Engineer: The target is a bacterial dihydrodipicolinate reductase N-terminal domain-containing protein.

Target sequence: MKKNIVKIGLIGFGKTGKAVASVLLQNKNFSLKWVMKRSHTLENRNTAEYLGIDSDETGRIYSSETTPIAELLDSQPVDVIIDFSSGTGIYTYG

Starting nanobody, numbered sequentially: QVQLVETGGGLVQAGGSLRLSCAASGRTISDLALAWFRQAPGTEREFVALIIYEGLTFYADSVKGRFVISRDNDKNMAYLQMNSLKSEDTAIYYCGAYEVSGPGSRIYINKPDYWGQGTQVTVSS

Structure prediction before any mutation:
């Protein structure tokens, strides 16, 4: 009955990150639990609502300057983090 | 511990098609995400396509709609079907792989954990 839904966290919300989020939000096999970006722009917005996607997903956009990723990982664990930020990412998982 | 070997490159006329293969050995690809990158002379290696799990796929804008990434876990293979090829697609194509073995695995798109040695694709006009 219940399929395994893969939980995803996304780092980076530029052109590529928005495209990735759109794909994830339209695929029932995945749940986009959160998006993390460096700036405060769009902070706390519902990701699906912002992108104009009809989805039941409640994931929000977070700023790394407000929310340490460790707190986010503890409260909203994911199966994989996809990092589109420049270089090595915003911070180390852990 | 994982070796990646690309095949299927070659010379093709503009508008043509090629299918690249990436054979993995050392372990099954079921715990890996897989990507293709390319590098033209005098440029930096650039992202082409990524496949995570059962068909979660992403593409660079320059190839979207023309290239299709896929995988066959039973054969331990990843593929890149390249259609409507253009001269600007000429490059060495590299297979890359990322560990996705447990909760919180982190994929840094531009830093695969494993690389193949590449296969040349040349598109003539």

Analyst: The structures and binding effects here are model predictions, so experiments might show something different.

Engineer: What does the first round, R106Y in the nanobody's CDR3, do?

Analyst: It is strongly favored by the calculation and becomes the template. R106 lay against target I81 and formed a salt bridge with D83. Tyrosine touches both, hydrogen-bonds to D83 and reaches target Y93. Binder Y108 gains a hydrogen bond to the target's G87 backbone, while I109 loses target I82. A ring with a polar tip seems to suit this partly hydrophobic site better than a charge.

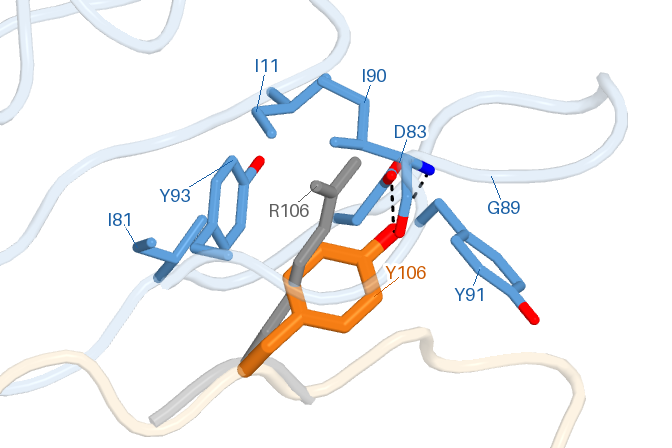
R106Y near target I81, D83 and Y93, with the old side chain gray, the new one orange and target residues blue. Only one of the repeated predictions is pictured each time, with dashes for its possible hydrogen bonds; the text follows the consensus of the predictions, so the two can differ.

Engineer: What about its neighbor, with S105A?

Analyst: That is expected to hurt. Alanine keeps serine's backbone hydrogen bonds to target D79 and I81, so the contacts don't explain the loss.

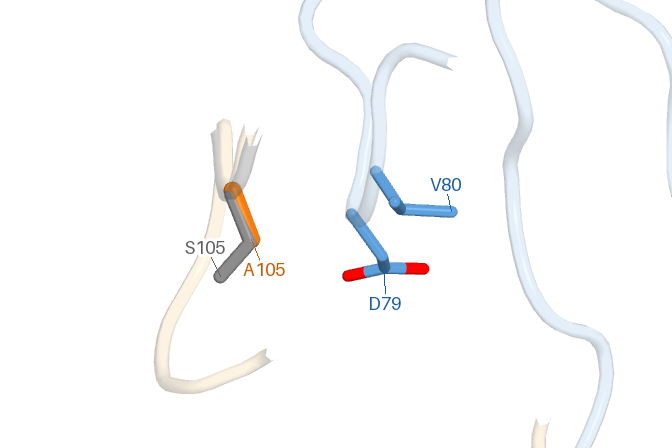
S105A beside target D79 and V80.

Engineer: And a large aromatic there, S105F?

Analyst: It is a much poorer predicted binder. Phenylalanine meets target V80, but the backbone bond to D79 goes, as does the one from binder G104 to target V78. The ring probably disturbs the close backbone pairing between CDR3 and the target.

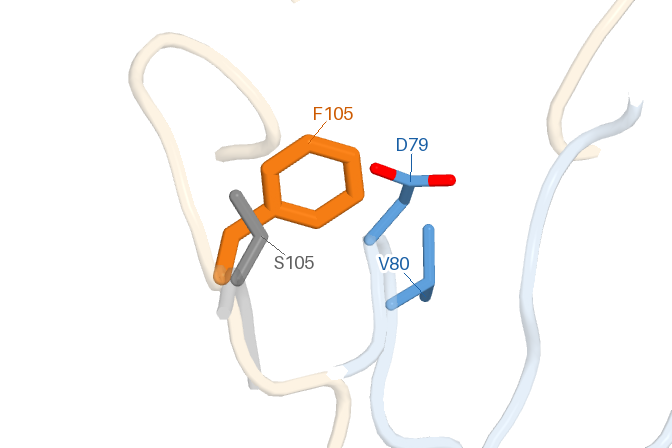
S105F with target D79 and V80.

Engineer: How does I109L fare, further along CDR3?

Analyst: The calculation disfavors it. Leucine still touches target F84 but lacks isoleucine's backbone hydrogen bond to D83. Isoleucine branches at the beta carbon, which suits an extended backbone, and that may matter here.

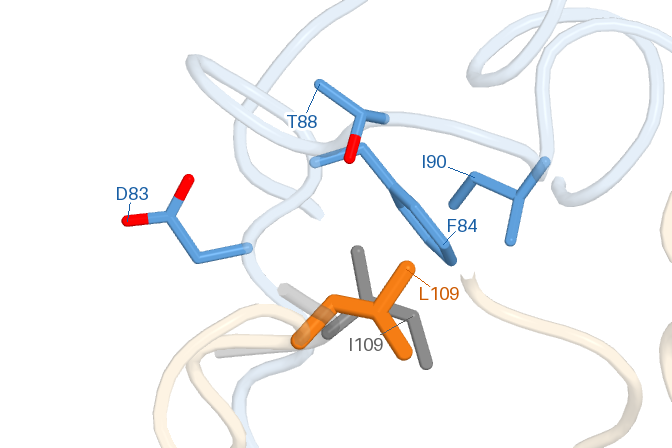
I109L near target D83 and F84.

Engineer: What happens with S105H?

Analyst: It is expected to be a far weaker binder. The backbone bond to target I81 survives, but the one to D79 is lost and the pose shifts, with binder Y108 now touching target S86. Like phenylalanine, histidine may be too bulky.

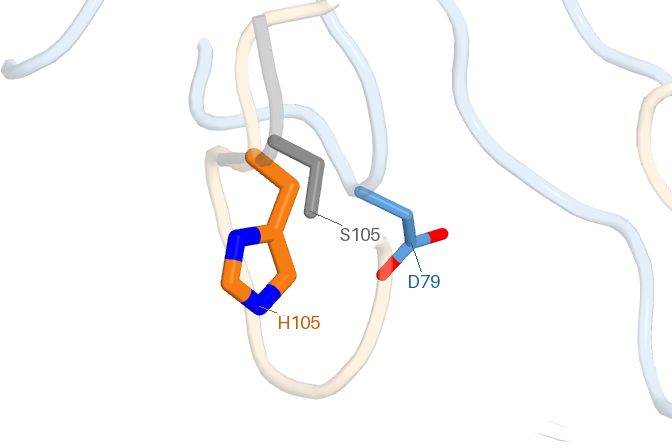
S105H next to target D79.

Engineer: Suppose we introduce a charge with I109R?

Analyst: This is a poorer predicted binder. Arginine keeps both the backbone bond to target D83 and the F84 contact, while binder F58 trades target L24 for F84. Retaining that bond is evidently not enough, and arginine, like leucine, lacks beta branching.

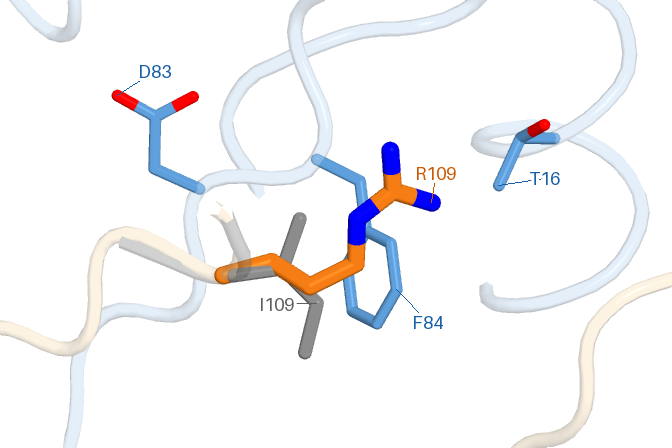
I109R among target T16, D83 and F84.

Engineer: What about P103F, earlier in CDR3?

Analyst: The calculation strongly disfavors it. Proline only grazed target V78 and D79, whereas phenylalanine rests against P77 and V78. Binder F47, Y108 and I109 find new partners, but F58 loses target L24, and Y108 loses its bond to target G87. Replacing a rigid proline may rearrange the loop, outweighing the added contacts.

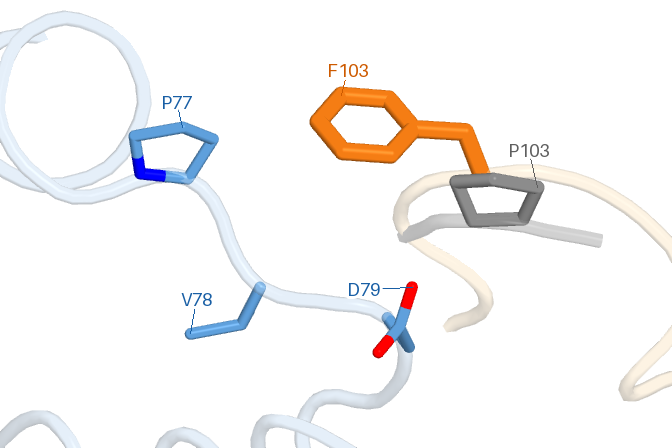
P103F alongside target P77, V78 and D79.

Engineer: And I107F, in the same loop?

Analyst: It is expected to hurt. Phenylalanine keeps isoleucine's contact with target V80 and its backbone bonds to I81 and D83, and also reaches I82. No contact is lost, so the reason is unclear, though the ring may fit less comfortably.

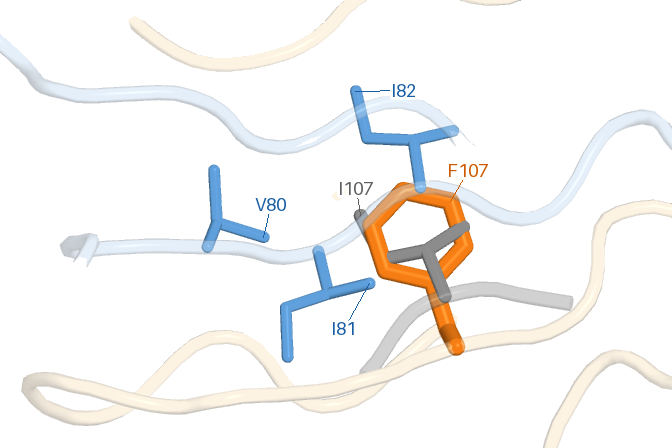
I107F against target V80, I81 and I82.

Engineer: What does I109V give?

Analyst: A better predicted binder, which becomes the template. Valine keeps the backbone bond to target D83 and the F84 contact, and now also nestles against D83. Binder L50 and F58 both gain contact with target F84. Valine is beta-branched like isoleucine but smaller, which plausibly lets its neighbors close around that ring.

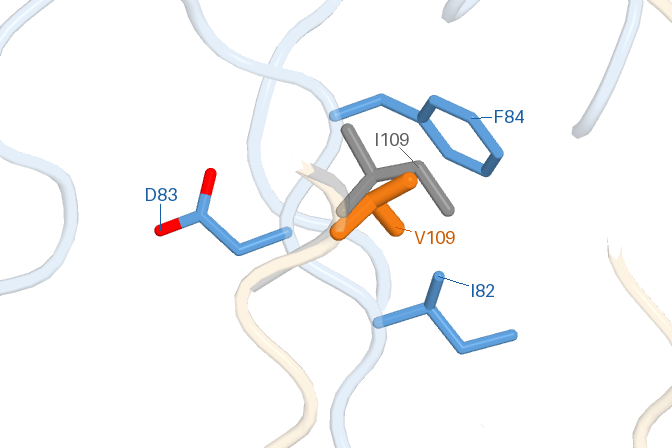
I109V with target I82, D83 and F84.

Engineer: On that template, how about Y106M?

Analyst: It is expected to be a weaker binder. Here tyrosine touches target I81, D83 and I90, hydrogen-bonding to D83 and the I90 backbone. Methionine touches target I11 and I81 and makes neither bond. Binder Y108 also loses its hold on target G87 and T88. Hydrophobic bulk alone seems insufficient.

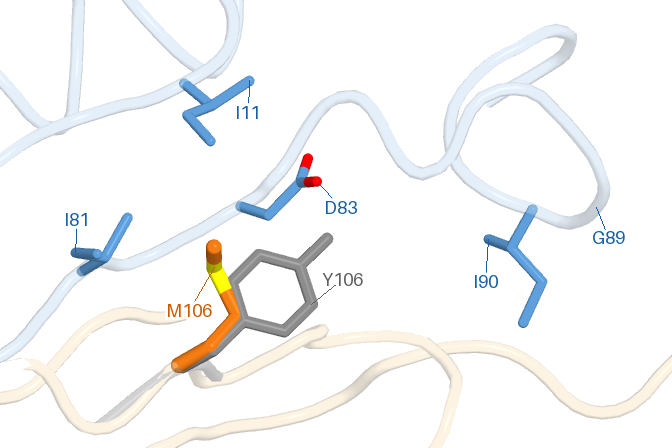
Y106M near target I11, I81, D83 and I90.

Engineer: What comes of P103G?

Analyst: It is disfavored by the calculation. Proline's faint contact with target V78 and D79 shrinks to D79 alone, although binder Y106 picks up target Y91. Since both larger and smaller replacements fare worse, proline's value may lie in shaping the loop.

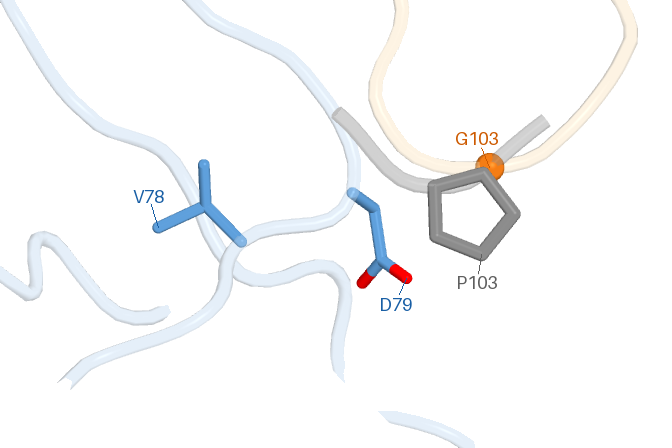
P103G beside target V78 and D79.

Engineer: And a small polar residue, with Y106N?

Analyst: That is expected to hurt a great deal. Asparagine keeps only the contact with target I81. Binder Y108 again loses target G87 and T88, and L50 loses target F84. Asparagine can hydrogen-bond, but it is probably too short to reach tyrosine's partners or fill its space.

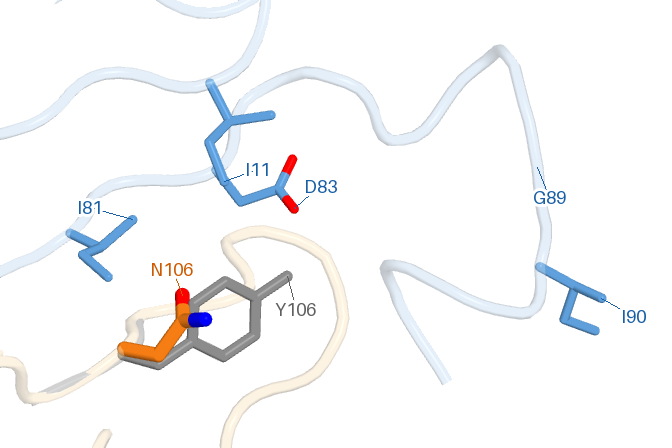
Y106N with target I81, D83 and I90.

Engineer: Over in CDR2, what does F58A do?

Analyst: Predicted binding is essentially unchanged, and the template keeps F58. The ring lay across target V20, V23 and L24 in a helix, plus I82 and F84. Alanine merely brushes V20 and F84, and binder L50 loses target F84. The contacts don't explain this tolerance, so a well-connected side chain need not be essential.

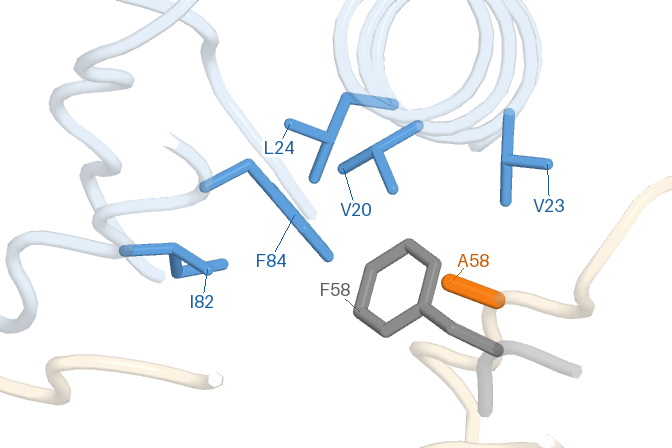
F58A facing target V20, V23, L24, I82 and F84.

Engineer: And I52M, also in CDR2?

Analyst: It is a far poorer predicted binder. Both side chains touch target I82, but the surroundings change. Binder E54 gains target F30 and L56 gains target V23, while Y53 loses target V6, and L50 and F58 lose target F84. The compact isoleucine may seat CDR2 in a way that flexible methionine cannot.

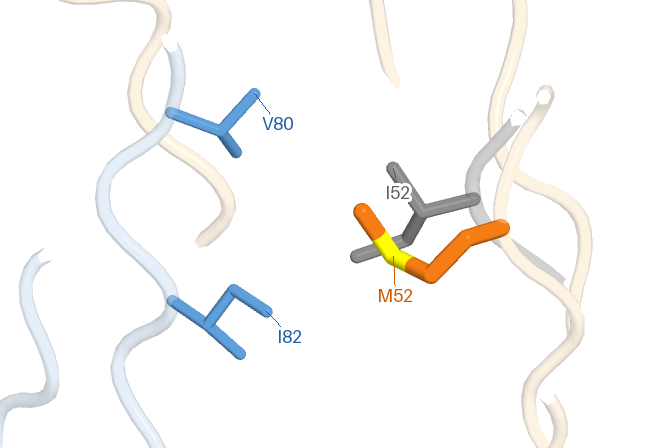
I52M near target V80 and I82.

Engineer: What if Y108G removes a CDR3 side chain entirely?

Analyst: The calculation finds it about neutral, so Y108 stays. Tyrosine touched target D83, T88 and G89 and hydrogen-bonded to the backbone of G87 and G89, whereas glycine just skims D83. Those loop contacts apparently add little, which suggests that the costs of replacing binder Y106 arise mostly elsewhere.

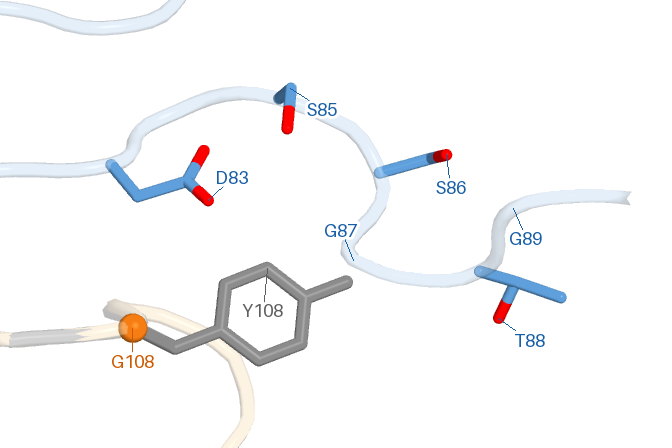
Y108G by target D83, G87, T88 and G89.

Engineer: What about Y106R, restoring arginine with V109 present?

Analyst: It is expected to be a weaker binder. Arginine touches target I81 and regains the D83 salt bridge, but gives up tyrosine's contact and hydrogen bond with I90. The pose shifts, and binder F47, L50 and F58 all lose target F84. As in the first round, the charge pair seems a poor substitute for tyrosine's fit.

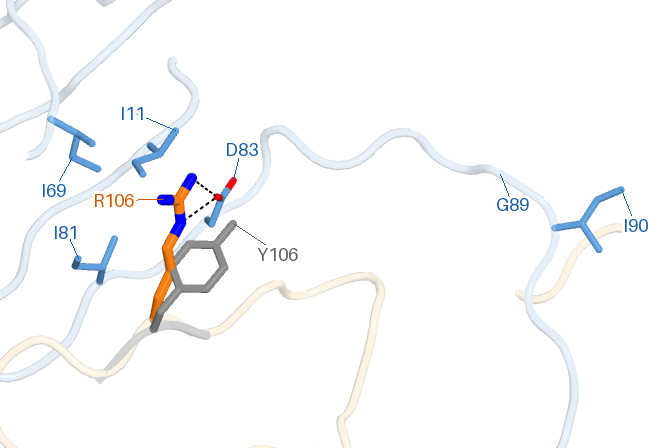
Y106R among target I81, D83 and I90.

Engineer: Which design comes out best overall?

Analyst: The one carrying mutations R106Y and I109V. It is expected to be a much stronger binder than the start, with moderate confidence in the modelled interface.

Final sequence: QVQLVETGGGLVQAGGSLRLSCAASGRTISDLALAWFRQAPGTEREFVALIIYEGLTFYADSVKGRFVISRDNDKNMAYLQMNSLKSEDTAIYYCGAYEVSGPGSYIYVNKPDYWGQGTQVTVSS

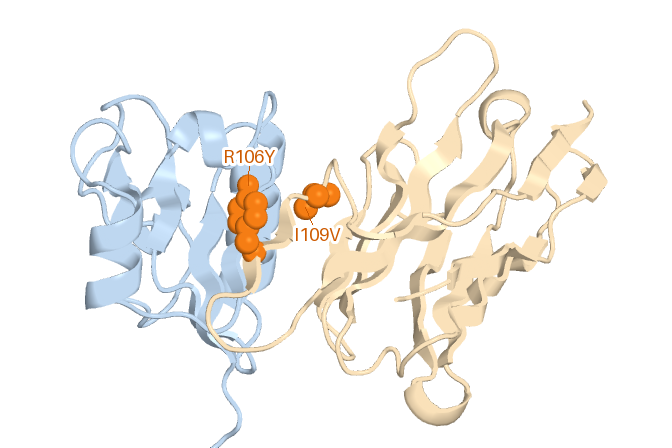
The final complex, with the target pale blue, the binder pale orange and the side chains that differ from the start as orange spheres.

Engineer: So what does this target want from a binder?

Analyst: The predictions favor a CDR3 that pairs its backbone with target V78, D79, I81 and D83, through binder positions 104, 105, 107 and 109. Along that stretch they prefer proline at 103, serine at 105, isoleucine at 107 and a small beta-branched valine at 109, beside target F84. Position 106 does best with tyrosine, combining a ring against target I81 and I90 with hydrogen bonds to D83 and the I90 backbone. In CDR2, they favor isoleucine at 52 against target I82, while the large side chains at binder 58 and 108 each appear dispensable.

The calculation argues most strongly against rings at binder 103 or 105, asparagine at 106 and methionine at 52. Extra contacts alone are no guide, as several disfavored mutations add them.